# An antibody Fv against a DUF1330 domain-containing protein

Target, a DUF1330 domain-containing protein from Bacteroidota: MDDYIINVGKIEEWQMIKDIPSLDELFQRAKRVLVGGGTVALVREQRDGTSYRFEEFTNLDDFETYKRNVYKYLVE

Starting Fv: VH: QVQLQQPGTDLVKPGASVKLSCKASGYTFTYHWMHWVKQRPGQGLEWIGNILALVDLVNQNEKFKNKATLTVDKSSSTAYMHLSSLTSEDSAVYYCAIRVDDRYYWGQGTTLTVSS VL: DIVMTQSQKFMSTSVGDRVSVTCKASQNVGNKLAWYQQKPGQSPKALIYSATSRQSGVPDRFTGSGSGTDFTLTISDVQSEDLTEYFCEQSVQLPKTFGGGTKLEIK

Modelled complex:
Amino acid sequence: MDDYIINVGKIEEWQMIKDIPSLDELFQRAKRVLVGGGTVALVREQRDGTSYRFEEFTNLDDFETYKRNVYKYLVE
Amino acid sequence: QVQLQQPGTDLVKPGASVKLSCKASGYTFTYHWMHWVKQRPGQGLEWIGNILALVDLVNQNEKFKNKATLTVDKSSSTAYMHLSSLTSEDSAVYYCAIRVDDRYYWGQGTTLTVSS
Amino acid sequence: DIVMTQSQKFMSTSVGDRVSVTCKASQNVGNKLAWYQQKPGQSPKALIYSATSRQSGVPDRFTGSGSGTDFTLTISDVQSEDLTEYFCEQSVQLPKTFGGGTKLEIK
Repeated sequence: MDDYIINVGKIEEWQMIKDIPSLDELFQRAKRVLVGGGTVALVREQRDGTSYRFEEFTNLDDFETYKRNVYKYLVE
Repeated sequence: QVQLQQPGTDLVKPGASVKLSCKASGYTFTYHWMHWVKQRPGQGLEWIGNILALVDLVNQNEKFKNKATLTVDKSSSTAYMHLSSLTSEDSAVYYCAIRVDDRYYWGQGTTLTVSS
Repeated sequence: DIVMTQSQKFMSTSVGDRVSVTCKASQNVGNKLAWYQQKPGQSPKALIYSATSRQSGVPDRFTGSGSGTDFTLTISDVQSEDLTEYFCEQSVQLPKTFGGGTKLEIK
């Protein structure tokens, strides 16, 4: 089963510049993976280039909660 | 090109409810927060709340938590504000407003009159 | 809630003068301050955003200044159409809050 990997650092970048189109594109792709029975994983890239995997989603409801929190912290 | 269309007036009786509309055009409706603002005659402006249509995310002024409910219809690019249990204190002009590319756009306002 | 205070409700001025409308925030709002003009029977019209940036189409006689808690809208060479009401708004935190307004009147 192939995981869909989300780099949280990129999410934070897009939140800061209010790049809603990029966020929407990423979340739509993640939703398609979950609907297809895949896993969506959150990673944070560390200073040495390795990635730390700290959250996984296998159901849409939990992922939608994460998505809404991402939008909640956009600066208006 | 950006436009927010609101009905000009609405007359309702005390105790009733009303659903005010704001039809948007000229921008990507789902990517911008729609704000609602109340202005009573001779009084200042009060921010009621906003909604992001993309995810139906609502922020609301605590003062209006039990008075106003914000919704959207994405297919018609229309935002709605439902006001319940109307009293004379709800008589006001109600505006919708947005910010697109650091420009502010306001609807023309709906004058709501609550009268027996 | 952040209280936005416009200490003068009315200000008298003459066509051709320079006038300054002030707005004070109860806490630091950075540069998240906007100025609006509102003529009777009309919706607010934005003049200044981010404390100092003029919105497109606004005459250059309107200038915004200040940051933090103390803000000023200055109108140079006042025109007769400028004799109306002005509001400030903070957007650093929710709820967004507005000043009580300042009406410019003919001297």

Residues are numbered sequentially along each chain. All structures and binding outcomes were predicted by computer, and none was measured.

The starting Fv met the target mainly through its heavy chain. Heavy Y31 lay against target I20, P21 and D24, while heavy L52, L54, V55 and L57 of CDR-H2 gathered around target Y71. Heavy W33 and H35 touched the target's last residue, E76. Each round mutated the best design so far, called the parent sequence.

## Round 1. Heavy L52I/L54V/V55L/L57N

This round replaced all four CDR-H2 residues around target Y71. When the mutations were introduced into the parent sequence, predicted binding was greatly weakened. No reliable pose emerged; reshaping the whole nonpolar cluster may have spoiled its fit around the ring.

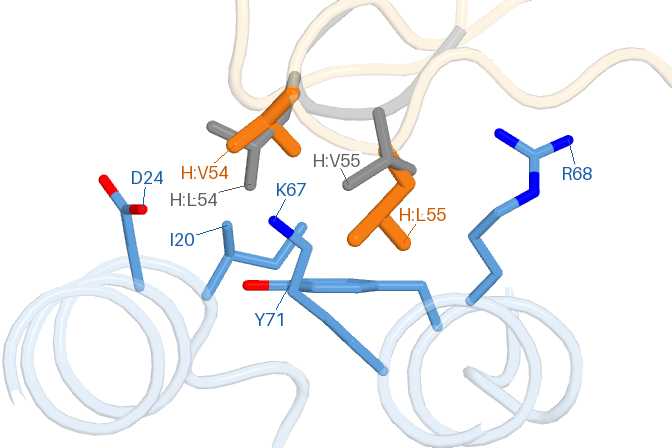
Heavy V55L/L54V overlaid on the parent pose near target D24, R68 and Y71, with old side chains gray, new ones orange and target residues blue. Each close-up shows one of several predicted models, with close polar atoms joined by dashes; the text goes by what most predictions agree on, which may be fewer bonds.

## Round 2. Heavy Y31I

Here isoleucine replaced a CDR-H1 tyrosine that touched target I20 and P21 and hydrogen-bonded to D24. Modelled binding was sharply diminished, and the pose became uncertain. Isoleucine, with neither ring nor hydroxyl, probably could not reproduce those contacts.

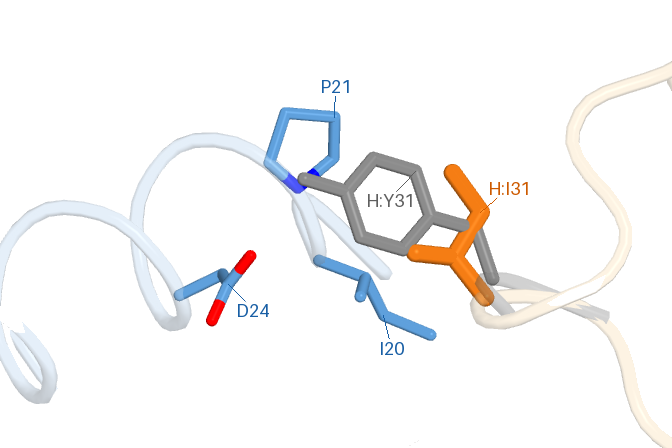
Heavy Y31I overlaid on the parent pose beside target I20, P21 and D24.

## Round 3. Heavy D56N

Heavy D56 only grazed target R68. Bearing the neutral amide, the Fv was predicted to bind about as strongly, and the parent sequence was retained. Heavy N56 stayed marginal to R68, while light K96 gained contact with target E76. The charge apparently mattered little in this pose.

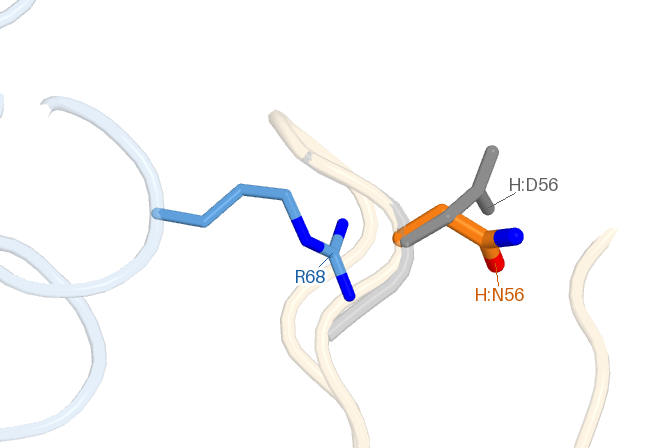
Heavy D56N beside target R68.

## Round 4. Heavy Y31F/L52W/L54V/D56A

Heavy Y31 and L54 contacted target D24, heavy L52 and L54 met target Y71, and heavy D56 was peripheral. Predicted affinity for the variant fell steeply, with no dependable pose. The missing hydroxyl or bulky tryptophan could have contributed, but neither was tested alone.

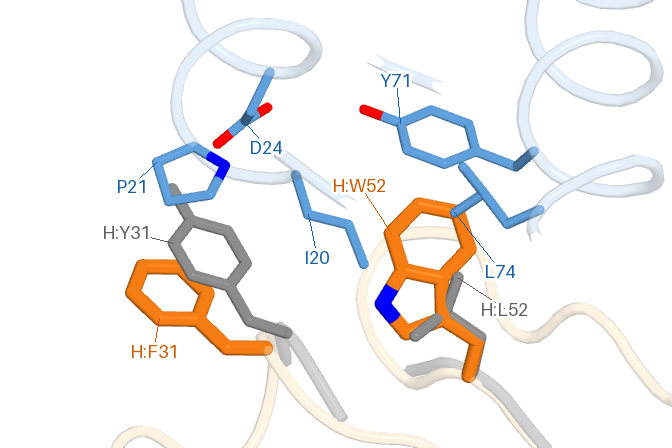
Heavy Y31F/L52W overlaid on the parent pose near target I20, D24 and Y71.

## Round 5. Heavy L57Q

Heavy L57 rested against target Y71 and K72. When glutamine was introduced there, predicted binding was weakened and the Fv could not be placed with confidence. A polar amide probably suited the ring and the lysine's hydrocarbon stem less well than leucine.

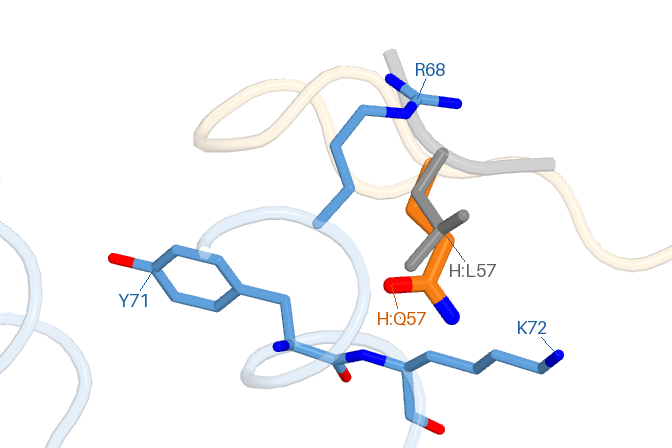
Heavy L57Q overlaid on the parent pose near target R68, Y71 and K72.

## Round 6. Heavy Y31T/L52F/D56M and light K96L

This round altered heavy-chain contacts with target D24 and Y71, along with two residues that brushed target R68 and E76. Computed binding was greatly diminished. Without a credible pose, the loss could not be traced to any one mutation.

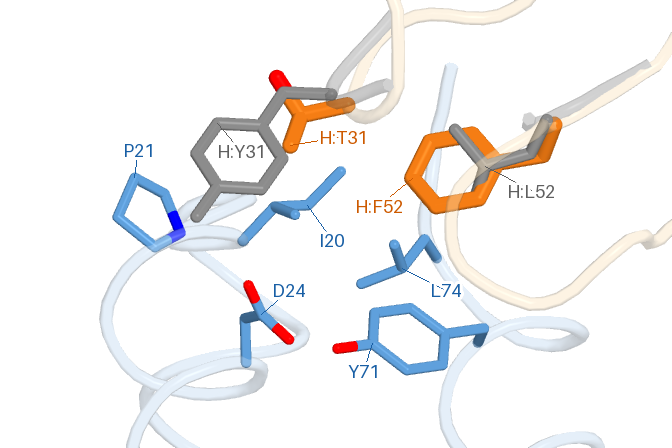
Heavy Y31T/L52F overlaid on the parent pose near target I20, D24 and Y71.

## Round 7. Heavy L52I/L54V/V55Y/L57E

The four original residues all touched target Y71. Bearing these replacements, the Fv was expected to bind far less strongly, and its placement was unresolved. A large ring and a carboxylate may have been hard to accommodate in the aliphatic cluster.

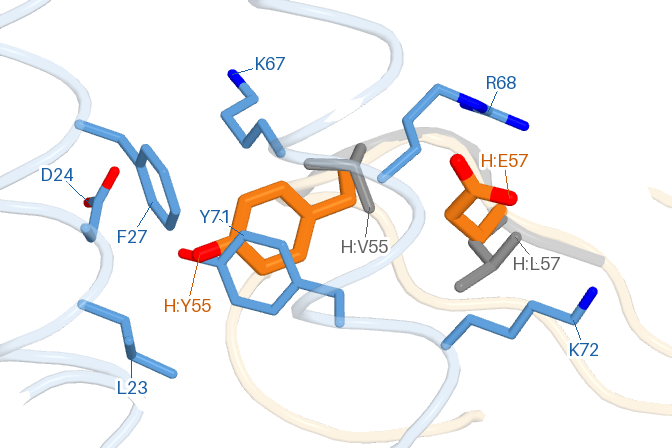
Heavy V55Y/L57E overlaid on the parent pose near target F27, R68, Y71 and K72.

## Round 8. Heavy Y31W/L52N/L54I/L57F

Together, the original residues covered target I20, P21, D24, Y71 and K72. Predicted affinity for the variant dropped sharply. No trustworthy structure resulted, perhaps because the contact surfaces of two loops changed shape at once.

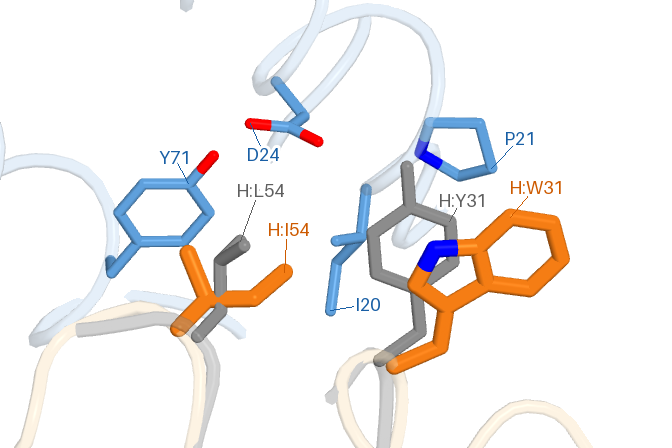
Heavy Y31W/L54I overlaid on the parent pose near target I20, P21, D24 and Y71.

## Round 9. Heavy L54V

Heavy L54 lay against target D24 and Y71. When valine alone was introduced, predicted binding improved, and the variant became the parent sequence.

Valine kept both contacts, while heavy W33 gained packing against target L74 and V75, and heavy V55 against target K67. The shorter side chain probably let its neighbors settle closer. The same mutation had appeared in rounds 1, 4 and 7, where its companions evidently masked any benefit.

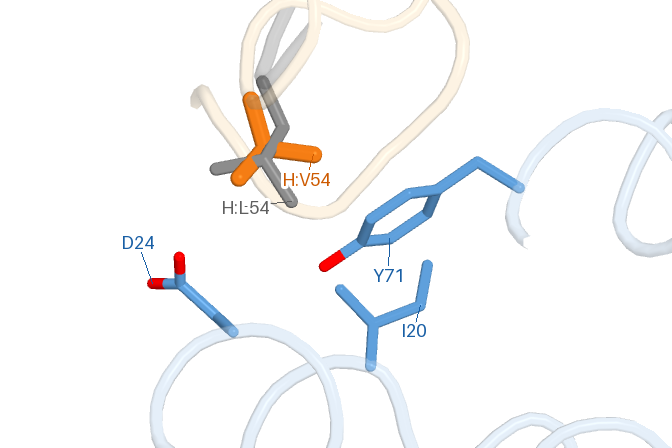
Heavy L54V beside target I20, D24 and Y71.

## Round 10. Heavy Y31V/N50H/L57V/N59Q

Here the mutations replaced heavy Y31 at target D24, heavy L57 at target Y71, and two asparagines near target V75. Modelled binding was severely diminished, leaving no convincing pose. Losing the tyrosine's contacts was one plausible cause.

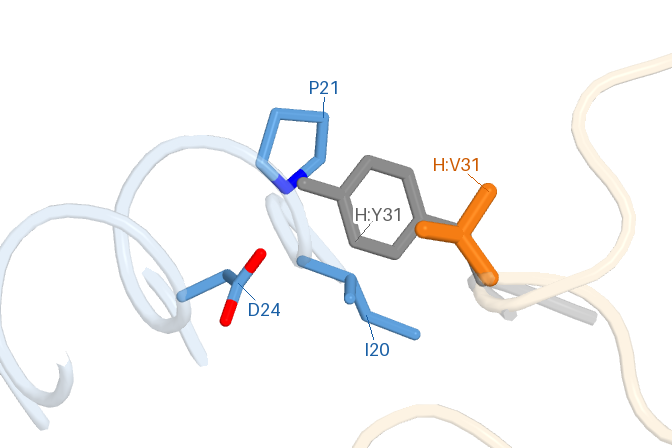
Heavy Y31V overlaid on the parent pose beside target I20, P21 and D24.

## Round 11. Heavy H32G/W33F/A53S/V54L

Heavy W33 lay along target L74 to E76 and hydrogen-bonded to the L74 backbone. Heavy V54 touched target D24 and Y71, whereas heavy H32 and A53 had no lasting contacts. Bearing these mutations, the Fv was predicted to bind much less strongly, with no settled pose. Phenylalanine lacks the indole hydrogen-bond donor, and leucine reversed round 9; both may have hurt.

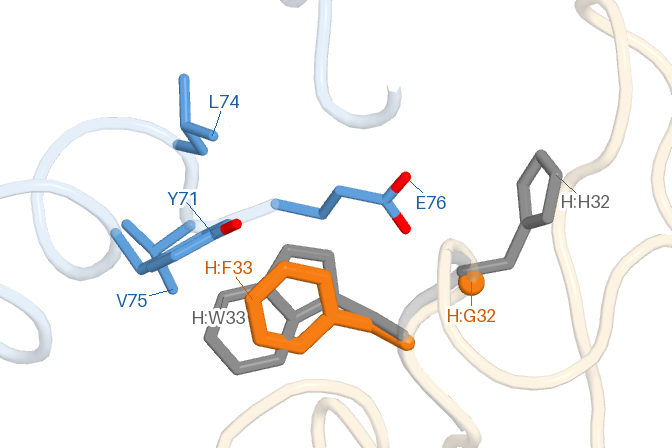
Heavy W33F/H32G overlaid on the parent pose near target Y71, L74, V75 and E76.

## Round 12. Heavy D56E/L57I and light K96M

Heavy D56 skirted target R68, heavy L57 touched target Y71 and K72, and light K96 met target E76. Predicted affinity went far down, and the geometry was uncertain. Altered branching at heavy 57 or loss of a positive charge near the glutamate might have been responsible.

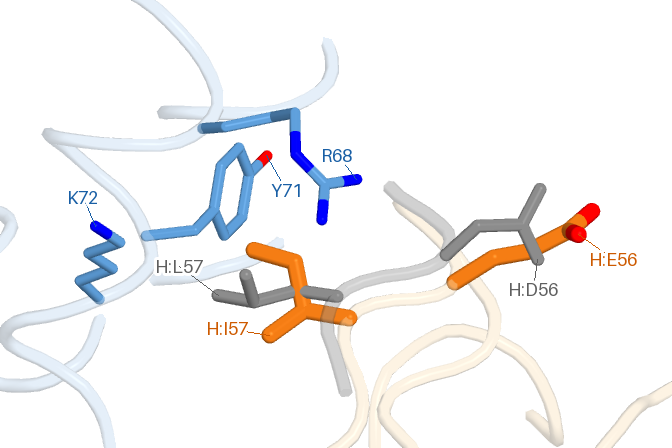
Heavy L57I/D56E near target R68, Y71 and K72.

## Round 13. Heavy Y31Q

Heavy Y31 still contacted target I20, P21 and D24. When glutamine was introduced, computed binding was weakened and no clear pose remained. Although glutamine can form hydrogen bonds, it probably could not replace the ring's packing.

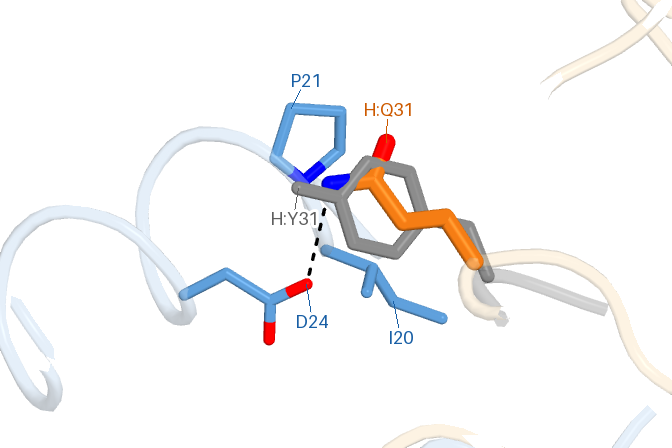
Heavy Y31Q beside target I20, P21 and D24.

## Round 14. Heavy L57F

Here phenylalanine was examined in place of the leucine touching target Y71 and K72. Predicted binding was diminished. The ring kept contact with K72 but lost Y71. Together with round 5, this suggested that the position needed leucine's shape as well as its nonpolar character.

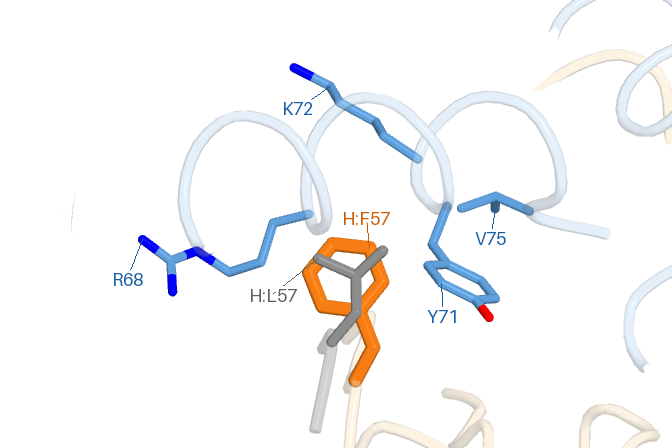
Heavy L57F near target R68, Y71, K72 and V75.

## Round 15. Heavy Y31P/L57I/N59S/R99S

The original residues met target D24, Y71, V75 and, faintly, E76, respectively. Bearing all four mutations, the Fv was expected to bind far less strongly. Its pose was indeterminate; proline may have distorted CDR-H1, and the small serines offered less contact surface.

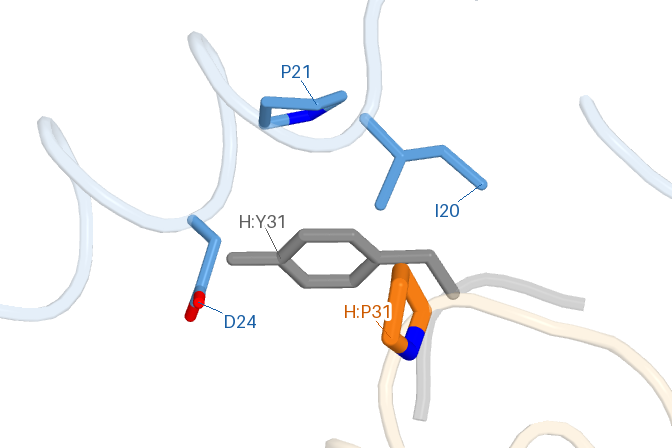
Heavy Y31P overlaid on the parent pose beside target I20, P21 and D24.

## Round 16. Heavy Y31Q/L52K and light N31S

Heavy Y31 hydrogen-bonded to target D24, heavy L52 touched target I20 and Y71, and light N31 made no stable contact. Predicted affinity went up, and all three mutations were carried forward.

The pose shifted, and heavy K52 formed a salt bridge with target D24, while neither heavy Q31 nor light S31 held a contact. Heavy V54 and V55 gained packing against target Q28 and D24, respectively. Heavy W33 lost its hold on target L74, and the hydrogen bond from heavy H35 to target E76 moved to that residue's backbone.

Since heavy Y31Q alone had been unfavorable, the lysine plausibly compensated by giving the aspartate a charged partner, although no variant isolated it.

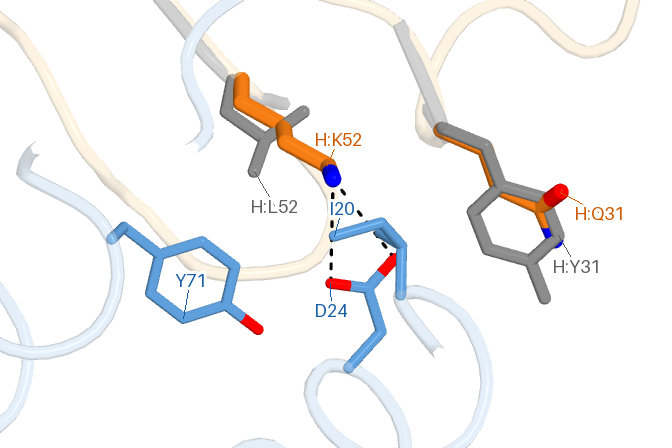
Heavy Y31Q/L52K near target I20, D24 and Y71, with the previous Fv overlaid on the new pose.

## Round 17. Heavy D102N

Heavy D102, in CDR-H3, had no persistent target contact. When asparagine was introduced, predicted binding was left essentially unchanged, and the mutation was not kept. The amide made no steady contact either, which probably explained the indifference.

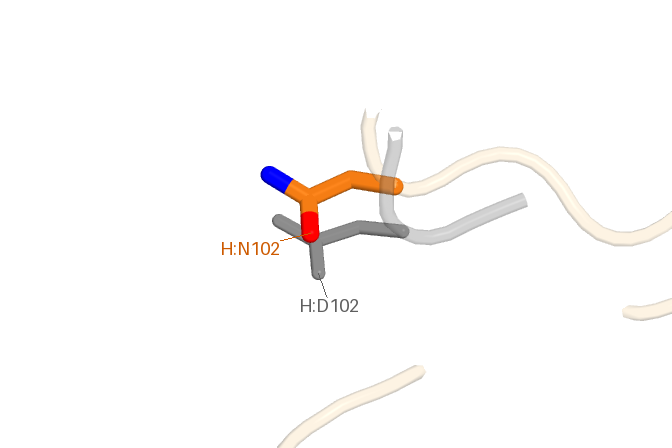
Heavy D102N, with no target residue close enough to be drawn.

## Round 18. Heavy H32G/R99K/D102N/Y104M

Of the residues examined here, only heavy R99 reached the target, lightly touching E76. Modelled binding was enhanced, and all four mutations were retained.

Heavy K99 packed against target E76, and heavy K52 gained contact with target Y71. Lysine may have fitted beside the acidic residue better than arginine, but the glycine and methionine could also have acted indirectly. Only heavy D102N had been tested alone, with little effect.

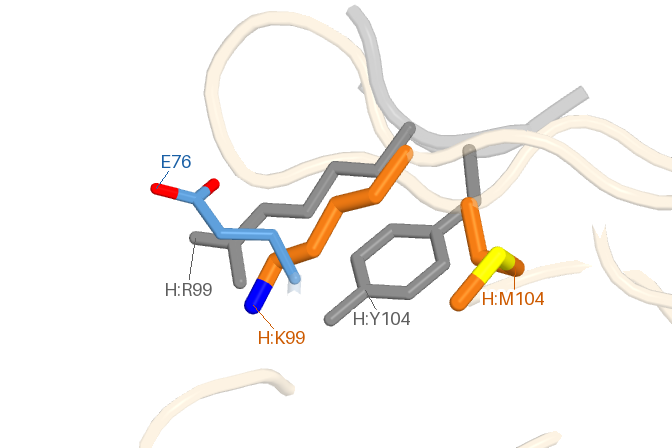
Heavy R99K/Y104M with target E76.

## The final design and what the target favored

The best design was that of round 18: VH: QVQLQQPGTDLVKPGASVKLSCKASGYTFTQGWMHWVKQRPGQGLEWIGNIKAVVDLVNQNEKFKNKATLTVDKSSSTAYMHLSSLTSEDSAVYYCAIKVDNRMYWGQGTTLTVSS VL: DIVMTQSQKFMSTSVGDRVSVTCKASQNVGSKLAWYQQKPGQSPKALIYSATSRQSGVPDRFTGSGSGTDFTLTISDVQSEDLTEYFCEQSVQLPKTFGGGTKLEIK

It carried heavy Y31Q/H32G/L52K/L54V/R99K/D102N/Y104M and light N31S. Its predicted binding was far better than that of the starting Fv, although confidence in the interface was only moderate.

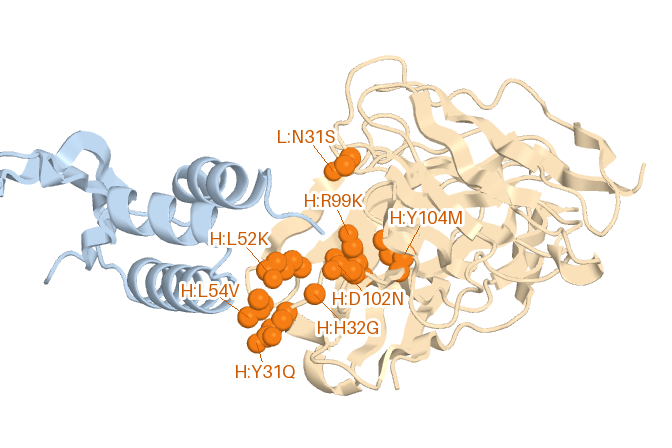
The final complex, with the target pale blue, the Fv pale orange and side chains that differ from the start as orange spheres.

The predictions favored an interface built on CDR-H2, with aliphatic side chains against the target's helices: valine at heavy 54 beside target D24 and Q28, and valine at heavy 55 and leucine at heavy 57 against target Y71. Complementary polar groups surrounded them. Heavy K52 and D56 formed salt bridges with target D24 and K31, respectively, while heavy N59 and the heavy V58 backbone hydrogen-bonded to target R68. Toward the target's C-terminus, the tryptophan at heavy 33 covered target Y71 and V75, and histidine at heavy 35 and lysine at heavy 99 met target E76.

The predictions disfavored glutamine or phenylalanine at heavy 57 and wholesale replacement of the cluster around target Y71. They also disfavored removing heavy Y31, except in the combination that supplied a lysine for target D24, suggesting that this aspartate should keep a hydrogen-bonding or positively charged partner.